# Side-chain swaps in a minibinder against a Spo0A C-terminal domain protein

The target was the sporulation initiation factor Spo0A C-terminal domain-containing protein from Lachnospiraceae.

Target sequence: METEIYFLLHSLGIGAKYRGFRYLAYGIALCMEDEDYLLRVSKTLYPKIAQTFQVSSSCVERDIRTAISVCWTRGNRDLLFSLSVHPVLTKPTNSEFFDILSSYIKYYRAFPACRQEA

Starting minibinder sequence: MPLFLERGGKLNKKETKEELADSKKRFIDIKAFIATMYVMQAVGIVKVFLKTGDKKKALRDLEGSREFHGQRLKRAEDNFLLNMKAIVAAA

All structures and binding outcomes here were predicted, and none was checked by experiment.

## N79I

In the starting design, the first baseline, binder N79 on helix 3 hydrogen-bonded to target D78 and rested against F81. The N79I variant was predicted to be a stronger binder than the baseline.

Isoleucine lay against target D78, F81 and S82, while binder Q41 lost contact with target C114. A nonpolar surface beside the F81 ring was probably worth more than the hydrogen bond. This variant became the baseline.

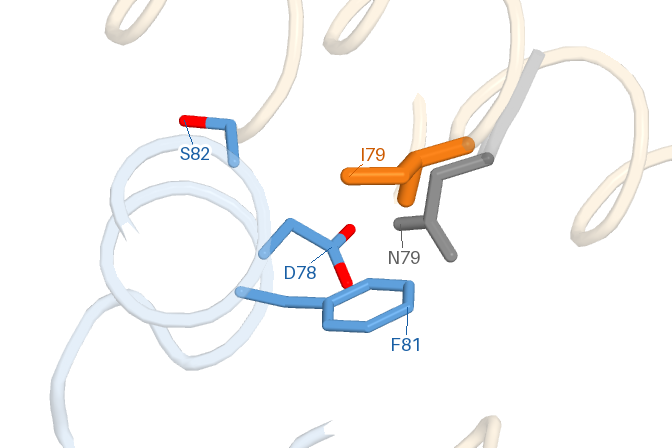
N79I beside target D78, F81 and S82, with the old side chain gray, the new one orange and target residues blue. In every panel, a dashed line is a polar contact in that particular model; the discussion ignores those that don't recur across predictions.

## E6Y and M37I

Binder E6 on helix 1 formed a salt bridge with target R77. On helix 2, M37 touched target E4, F7, Y104 and Y108, its backbone hydrogen-bonding to Y108. Relative to the baseline, E6Y with M37I sharply lowered predicted affinity.

The binder could not be placed reliably. Branched isoleucine may have fitted poorly where flexible methionine lay among aromatic rings, but that effect could not be separated from losing the salt bridge. Neither swap was kept.

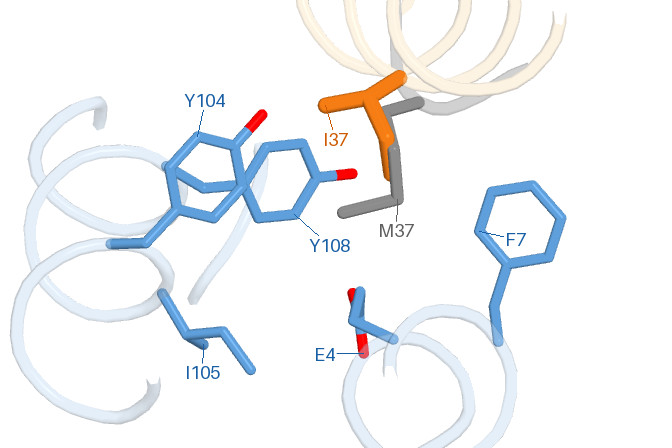
M37I with target E4, F7, Y104, I105 and Y108.

## I30S and R72K

Binder I30 on helix 2 touched target N76, D78 and L79, and R72 on helix 3 leaned on target Y104. With I30S and R72K, the binder ranked far above the baseline in predicted binding.

Serine hydrogen-bonded to target N76 and still touched L79. Lysine contacted target L83 and Y104 and hydrogen-bonded to the L83 backbone. Binder F33 also reached L83. The smaller side chains may have let the helices settle closer, though neither swap could be credited alone. Both entered the baseline.

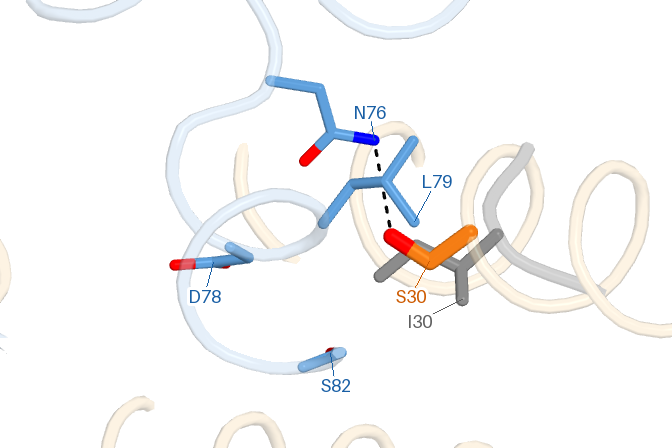
I30S with target N76, D78, L79 and S82.

## S30Q

The binder's new S30, bonded to target N76 and touching L79, was swapped for glutamine. Predicted binding was severely impaired in the S30Q variant.

Glutamine hydrogen-bonded to target S82 and the D78 backbone and lay against D78 and L79. However, the N76 bond disappeared, as did the contact between binder F33 and target L83. That contact had also been absent with isoleucine here, suggesting that larger residues propped the surfaces apart. S30 stayed.

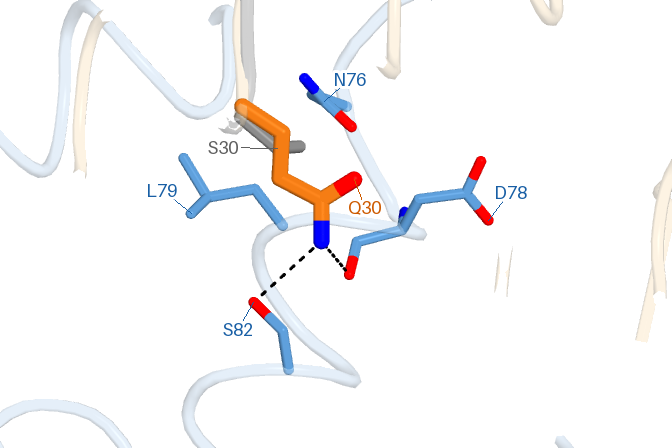
S30Q with target N76, D78, L79 and S82.

## Q41N

Binder Q41 on helix 2 touched target Y108 and F111 and hydrogen-bonded with Y108, including its backbone. In the Q41N variant, the binder's modelled hold on the target was essentially unchanged.

Asparagine kept both aromatic neighbours and bonded instead to the backbone of target F111 and P112. Binder V43 gained contact with target C114, and binder I45 and V48 with P112. The shorter amide apparently found an equivalent arrangement. The baseline kept Q41.

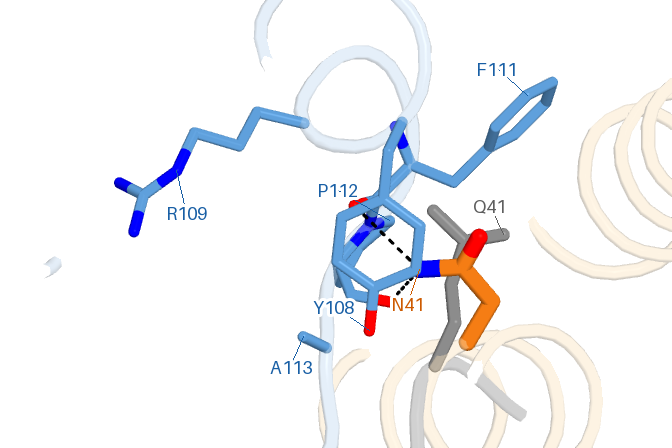
Q41N with target Y108, R109, F111, P112 and A113.

## G64A

Binder G64 on helix 3 had no consistent contact with the target. The G64A variant was predicted to bind about as well as the baseline.

The added methyl group reached target F111. Although alanine generally suits helices better than glycine, this small contact seemed to add little, and the swap was not carried forward.

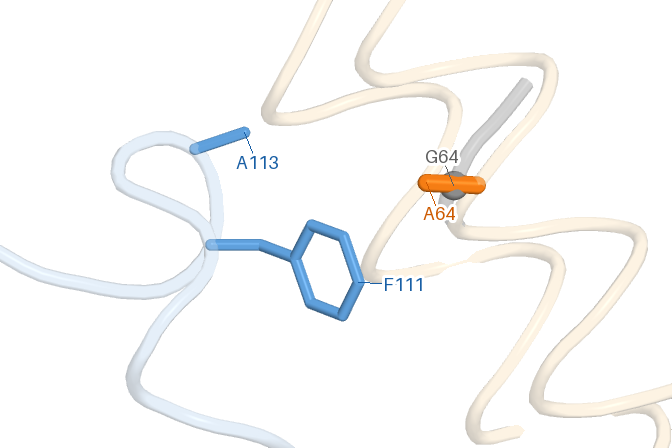
G64A with target F111 and A113.

## K72N and R75Y

Binder K72 touched target L83 and Y104 and bonded to the L83 backbone. A turn along helix 3, R75 hydrogen-bonded to the backbone of target F81 and S84. Against the baseline, K72N with R75Y greatly reduced computed affinity.

Asparagine only grazed target S82, and tyrosine found no lasting partner. Elsewhere, binder L3 lost target R77, binder F33 lost L83, and the backbone of binder Q41 lost its bond to Y108. Removing long hydrogen-bond donors probably loosened helix 3, though each swap's share was unclear. Both were dropped.

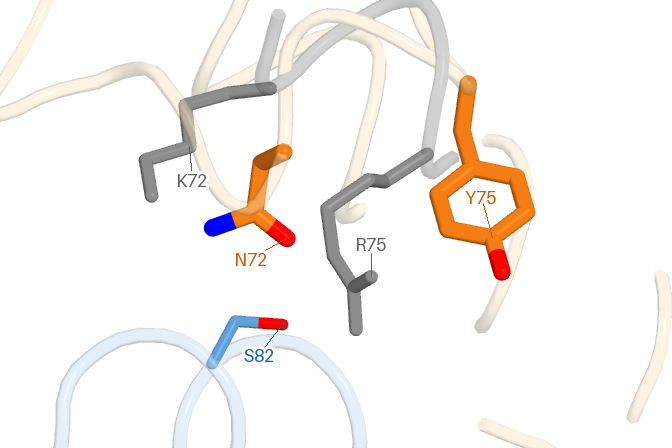
R75Y and K72N near target S82, with the old binder laid onto the new pose.

## K72H

Binder K72, lying against target L83 and Y104 and bonded to the L83 backbone, was next swapped alone. With K72H, the binder was expected to rank above the baseline.

Histidine kept both neighbours without the hydrogen bond. Binder S30 gained a bond to the target L79 backbone, and the backbone of binder A76 gained one to target S82. Binder R75 settled against target F81 but lost its bond to S84, while binder I79 left S82. A compact ring may have fitted better between L83 and Y104, reseating the nearby residues. This variant became the baseline.

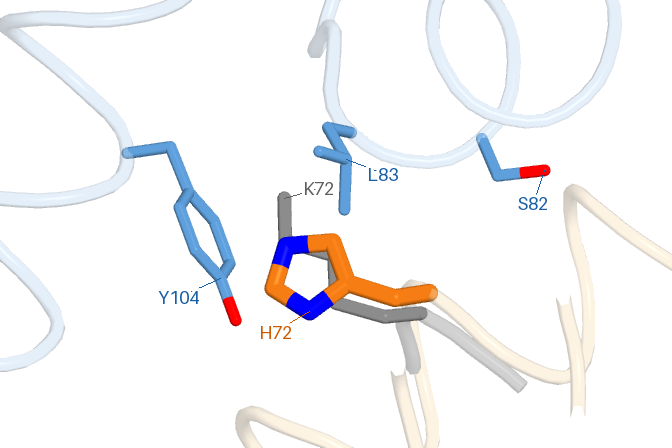
K72H with target S82, L83 and Y104.

## S65Y

Binder S65 on helix 3 only brushed target F111. In modelled binding, the S65Y variant was heavily impaired.

No dependable complex emerged, so the cause remained uncertain. A residue that contributes little can still sit in a tight space, and there may have been no room for a tyrosine ring. S65 was retained.

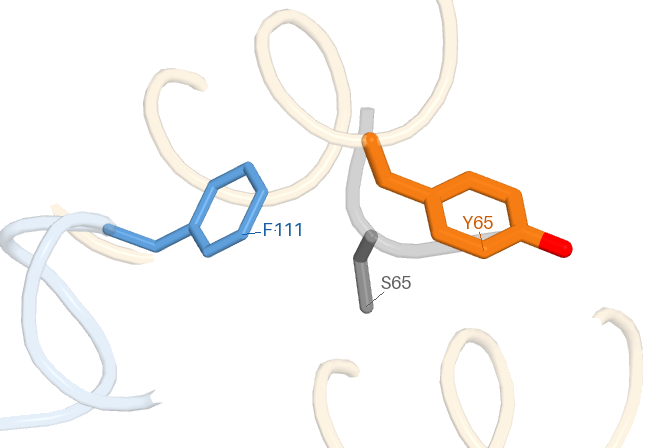
S65Y near target F111, with the variant laid onto the earlier design's pose.

## L3Q and R26N

Binder L3 on helix 1 touched target T73 and R77. On helix 2, R26 lay against target N76 and D78, with a salt bridge to D78 and a bond from its backbone to N76. In the variant carrying L3Q and R26N, the predicted hold on the target was weaker.

Glutamine kept only R77, and asparagine kept the old contacts except the salt bridge. Helix 3 contacts shifted, binder M1 lost target L89, and binder S30 lost its bond to L79. The missing charge pair or the reduced nonpolar contact could have been responsible. Neither swap was kept.

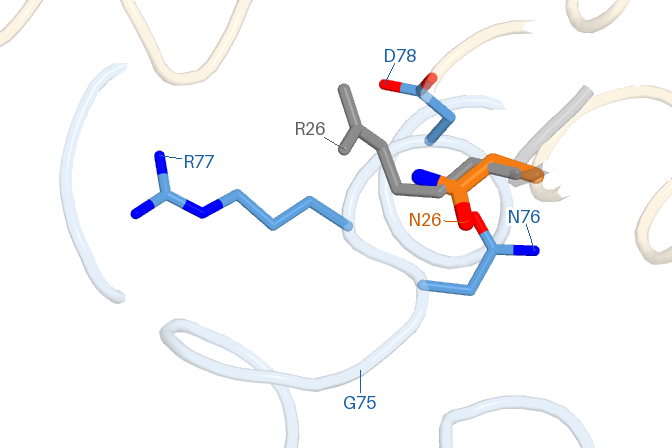
R26N with target G75, N76, R77 and D78.

## I79R

Binder I79 rested on target D78 and F81. The I79R variant was computed to be a weaker binder than the baseline.

Arginine kept both neighbours and added a salt bridge to D78. However, binder R75 came off target F81, binder M1 left L89, and binder S30 lost its bond to L79. The charge pair apparently did not compensate for losing a compact nonpolar group beside F81. I79 stayed.

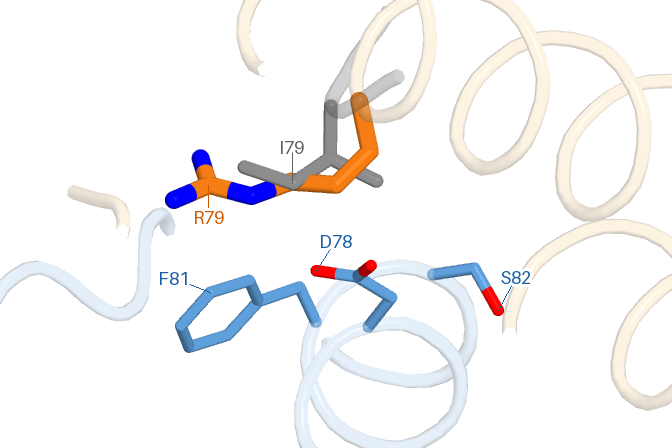
I79R with target D78, F81 and S82.

## R26K and F33E

Binder R26 contacted target N76 and formed a salt bridge with D78. Also on helix 2, F33 sat among target F7, L8, S11, L79, L83 and Y104. Together, R26K and F33E pushed predicted affinity far below the baseline.

Lysine did not keep the salt bridge despite its charge. Glutamate hydrogen-bonded to target S11 but lost L8, L83 and Y104, and binder M37 traded Y104 for L8. Placing a carboxylate in a mostly hydrophobic pocket was plausibly the larger cost, although neither swap was tested alone. Both were discarded.

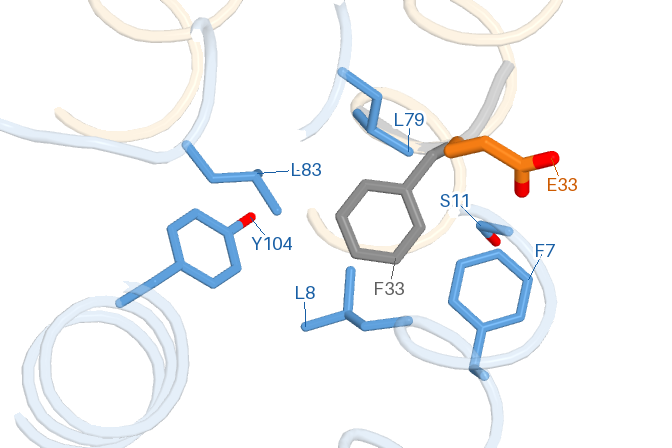
F33E with target F7, L8, S11, L79, L83 and Y104.

## V39A

Binder V39 on helix 2 made no persistent target contact. With V39A, the binder ranked alongside the baseline in predicted binding.

Alanine did not engage the target either, which probably explained the indifference. The baseline kept V39.

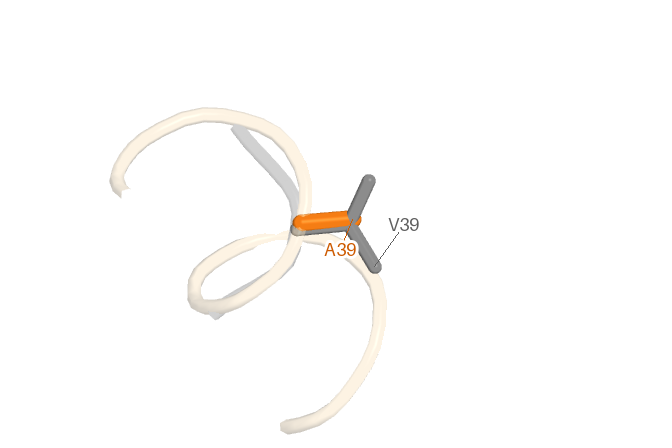
V39A, with no target residue close enough to be drawn.

## R75F

In the baseline, binder R75 lay along target F81, S82 and S84. Computed binding was badly impaired in the R75F variant.

The prediction gave no trustworthy placement. Arginine had bonded to the target backbone here in earlier designs, and a rigid phenyl ring could offer neither its flexibility nor its polar tip, which may explain the loss. The swap was rejected.

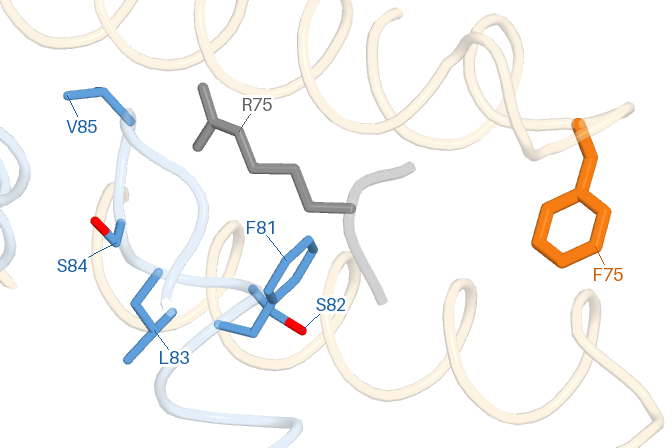
R75F with target F81, S82, L83, S84 and V85, the variant laid onto the earlier design's pose.

## R75L

The same binder arginine, against target F81, S82 and S84, was swapped for leucine. In the R75L variant, the expected hold on the target was much weaker.

Again the complex was poorly defined, so aromatic bulk alone seemed an insufficient explanation. A target helix ends here, and such ends expose backbone carbonyls that suit a positive side chain. Leucine, phenylalanine and the earlier tyrosine all lacked that charge, a plausible common cause. R75 stayed.

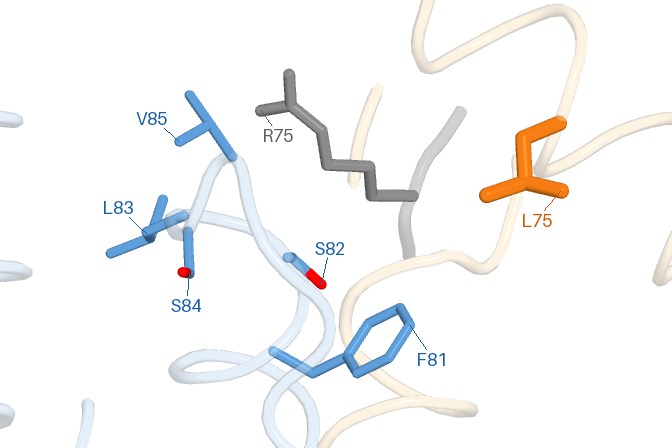
R75L with target F81, S82, L83, S84 and V85, the variant laid onto the earlier design's pose.

## Q41M

Binder Q41 touched target Y108 and F111 and hydrogen-bonded to the Y108 backbone. The Q41M variant was predicted to bind more weakly than the baseline.

Methionine touched both rings but made no hydrogen bond, and binder M1, S30 and R75 lost interactions while H72 and I79 gained ones with target S82. Since asparagine had been tolerated, an amide able to bond to the target backbone seemed to matter more than length. Q41 was kept.

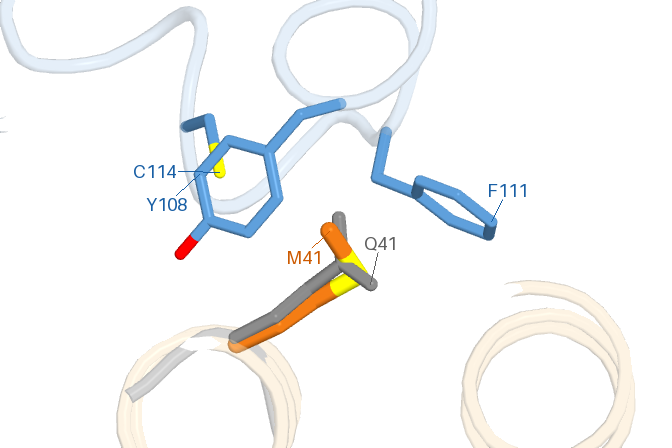
Q41M with target Y108, F111 and C114.

## A76Q

Binder A76 on helix 3 hydrogen-bonded through its backbone to target S82. Compared with the baseline, A76Q lowered modelled affinity by a wide margin.

Glutamine bonded to target S82 and the D78 backbone, but binder F33 lost target L83, binder M1 lost L89, and binder S30 lost its bond to L79. As with S30Q, a longer side chain probably made its own bonds at the expense of the surrounding fit. A76 remained.

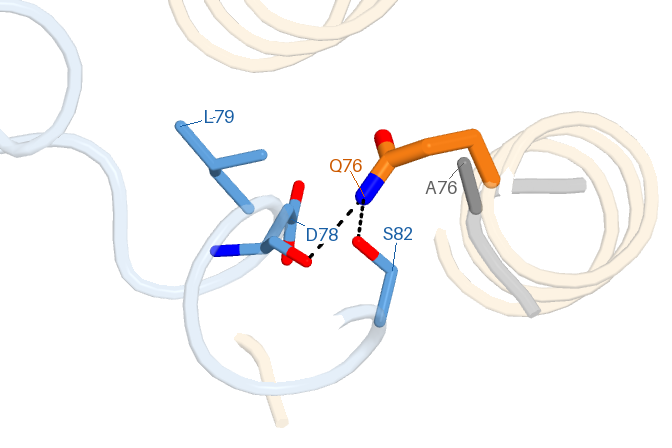
A76Q with target D78, L79 and S82.

## I79N

Binder I79, against target D78 and F81, was returned to its starting identity. With I79N, the binder was predicted to rank below the baseline.

Asparagine only skimmed target D78, F81 and S82. Binder A76 lost its bond to S82, and binder R75 and M1 lost contact with target F81 and L89, respectively. This supported a preference for a nonpolar side chain here, even after the swaps at 30 and 72. I79 was retained.

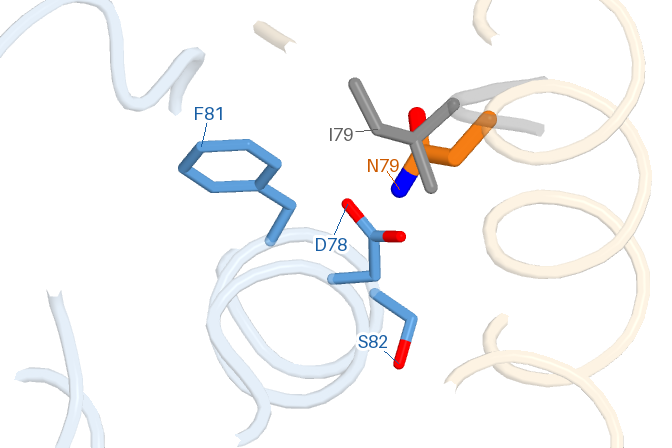
I79N with target D78, F81 and S82.

## E6G

Binder E6 hydrogen-bonded to target W72 and formed a salt bridge with R77. Predicted binding was about unchanged in the E6G variant.

Glycine made neither interaction, suggesting that they added little, perhaps because water competed for them. This also pointed to M37I or tyrosine's bulk, more than the lost salt bridge, as the problem in the earlier double swap. The baseline kept E6.

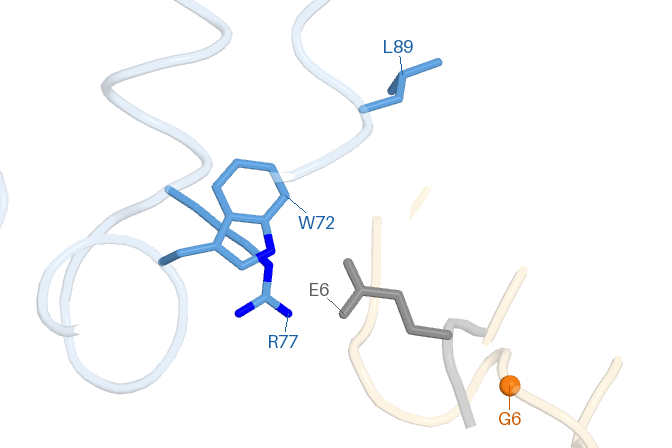
E6G with target W72, R77 and L89.

## The resulting design

The best design carried I30S, R72H and I79 in place of N79, with position 72 reached by way of lysine. It ranked far above the start in predicted binding, and its interface was modelled with confidence.

Final sequence: MPLFLERGGKLNKKETKEELADSKKRFIDSKAFIATMYVMQAVGIVKVFLKTGDKKKALRDLEGSREFHGQHLKRAEDIFLLNMKAIVAAA

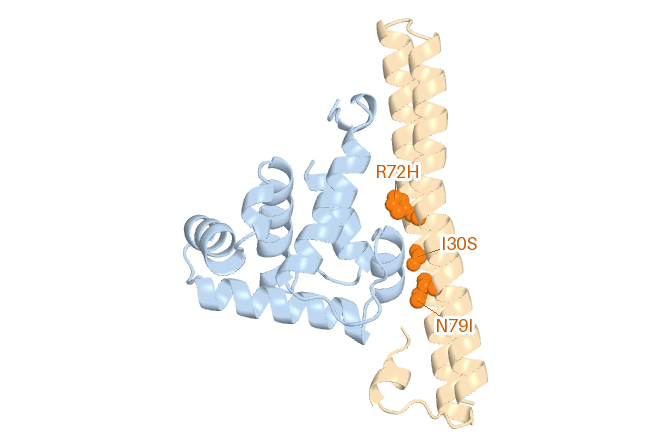
The whole final complex, with the target pale blue, the binder pale orange and side chains that differ from the start as orange spheres.

## What this target wants from a binder

The predictions favored a hydrophobic centre. Binder F33 and M37 covered the target surface around F7, L8, L79, L83, Y104 and Y108, and replacing either scored far worse, though each was changed only alongside another swap. Binder F68 lay against target Y104, Y107, Y108 and F111 but was never varied.

Along target residues 76 to 84, the predictions favored a close fit: small residues at binder 30 and 76, histidine over lysine at 72, arginine at 75 and nonpolar isoleucine at 79. Binder 41 did best with an amide that could reach the target backbone. Arginine at binder 26 may have helped by pairing with target D78, but its effect was never isolated.

The changes to avoid were added bulk at binder 30, 65 or 76, aromatic or aliphatic replacements at 75, and probably charge at 33. E6G, V39A and G64A made little difference. New hydrogen bonds and salt bridges did not by themselves improve predicted binding, and S30Q, A76Q and I79R each added such interactions while losing contacts elsewhere.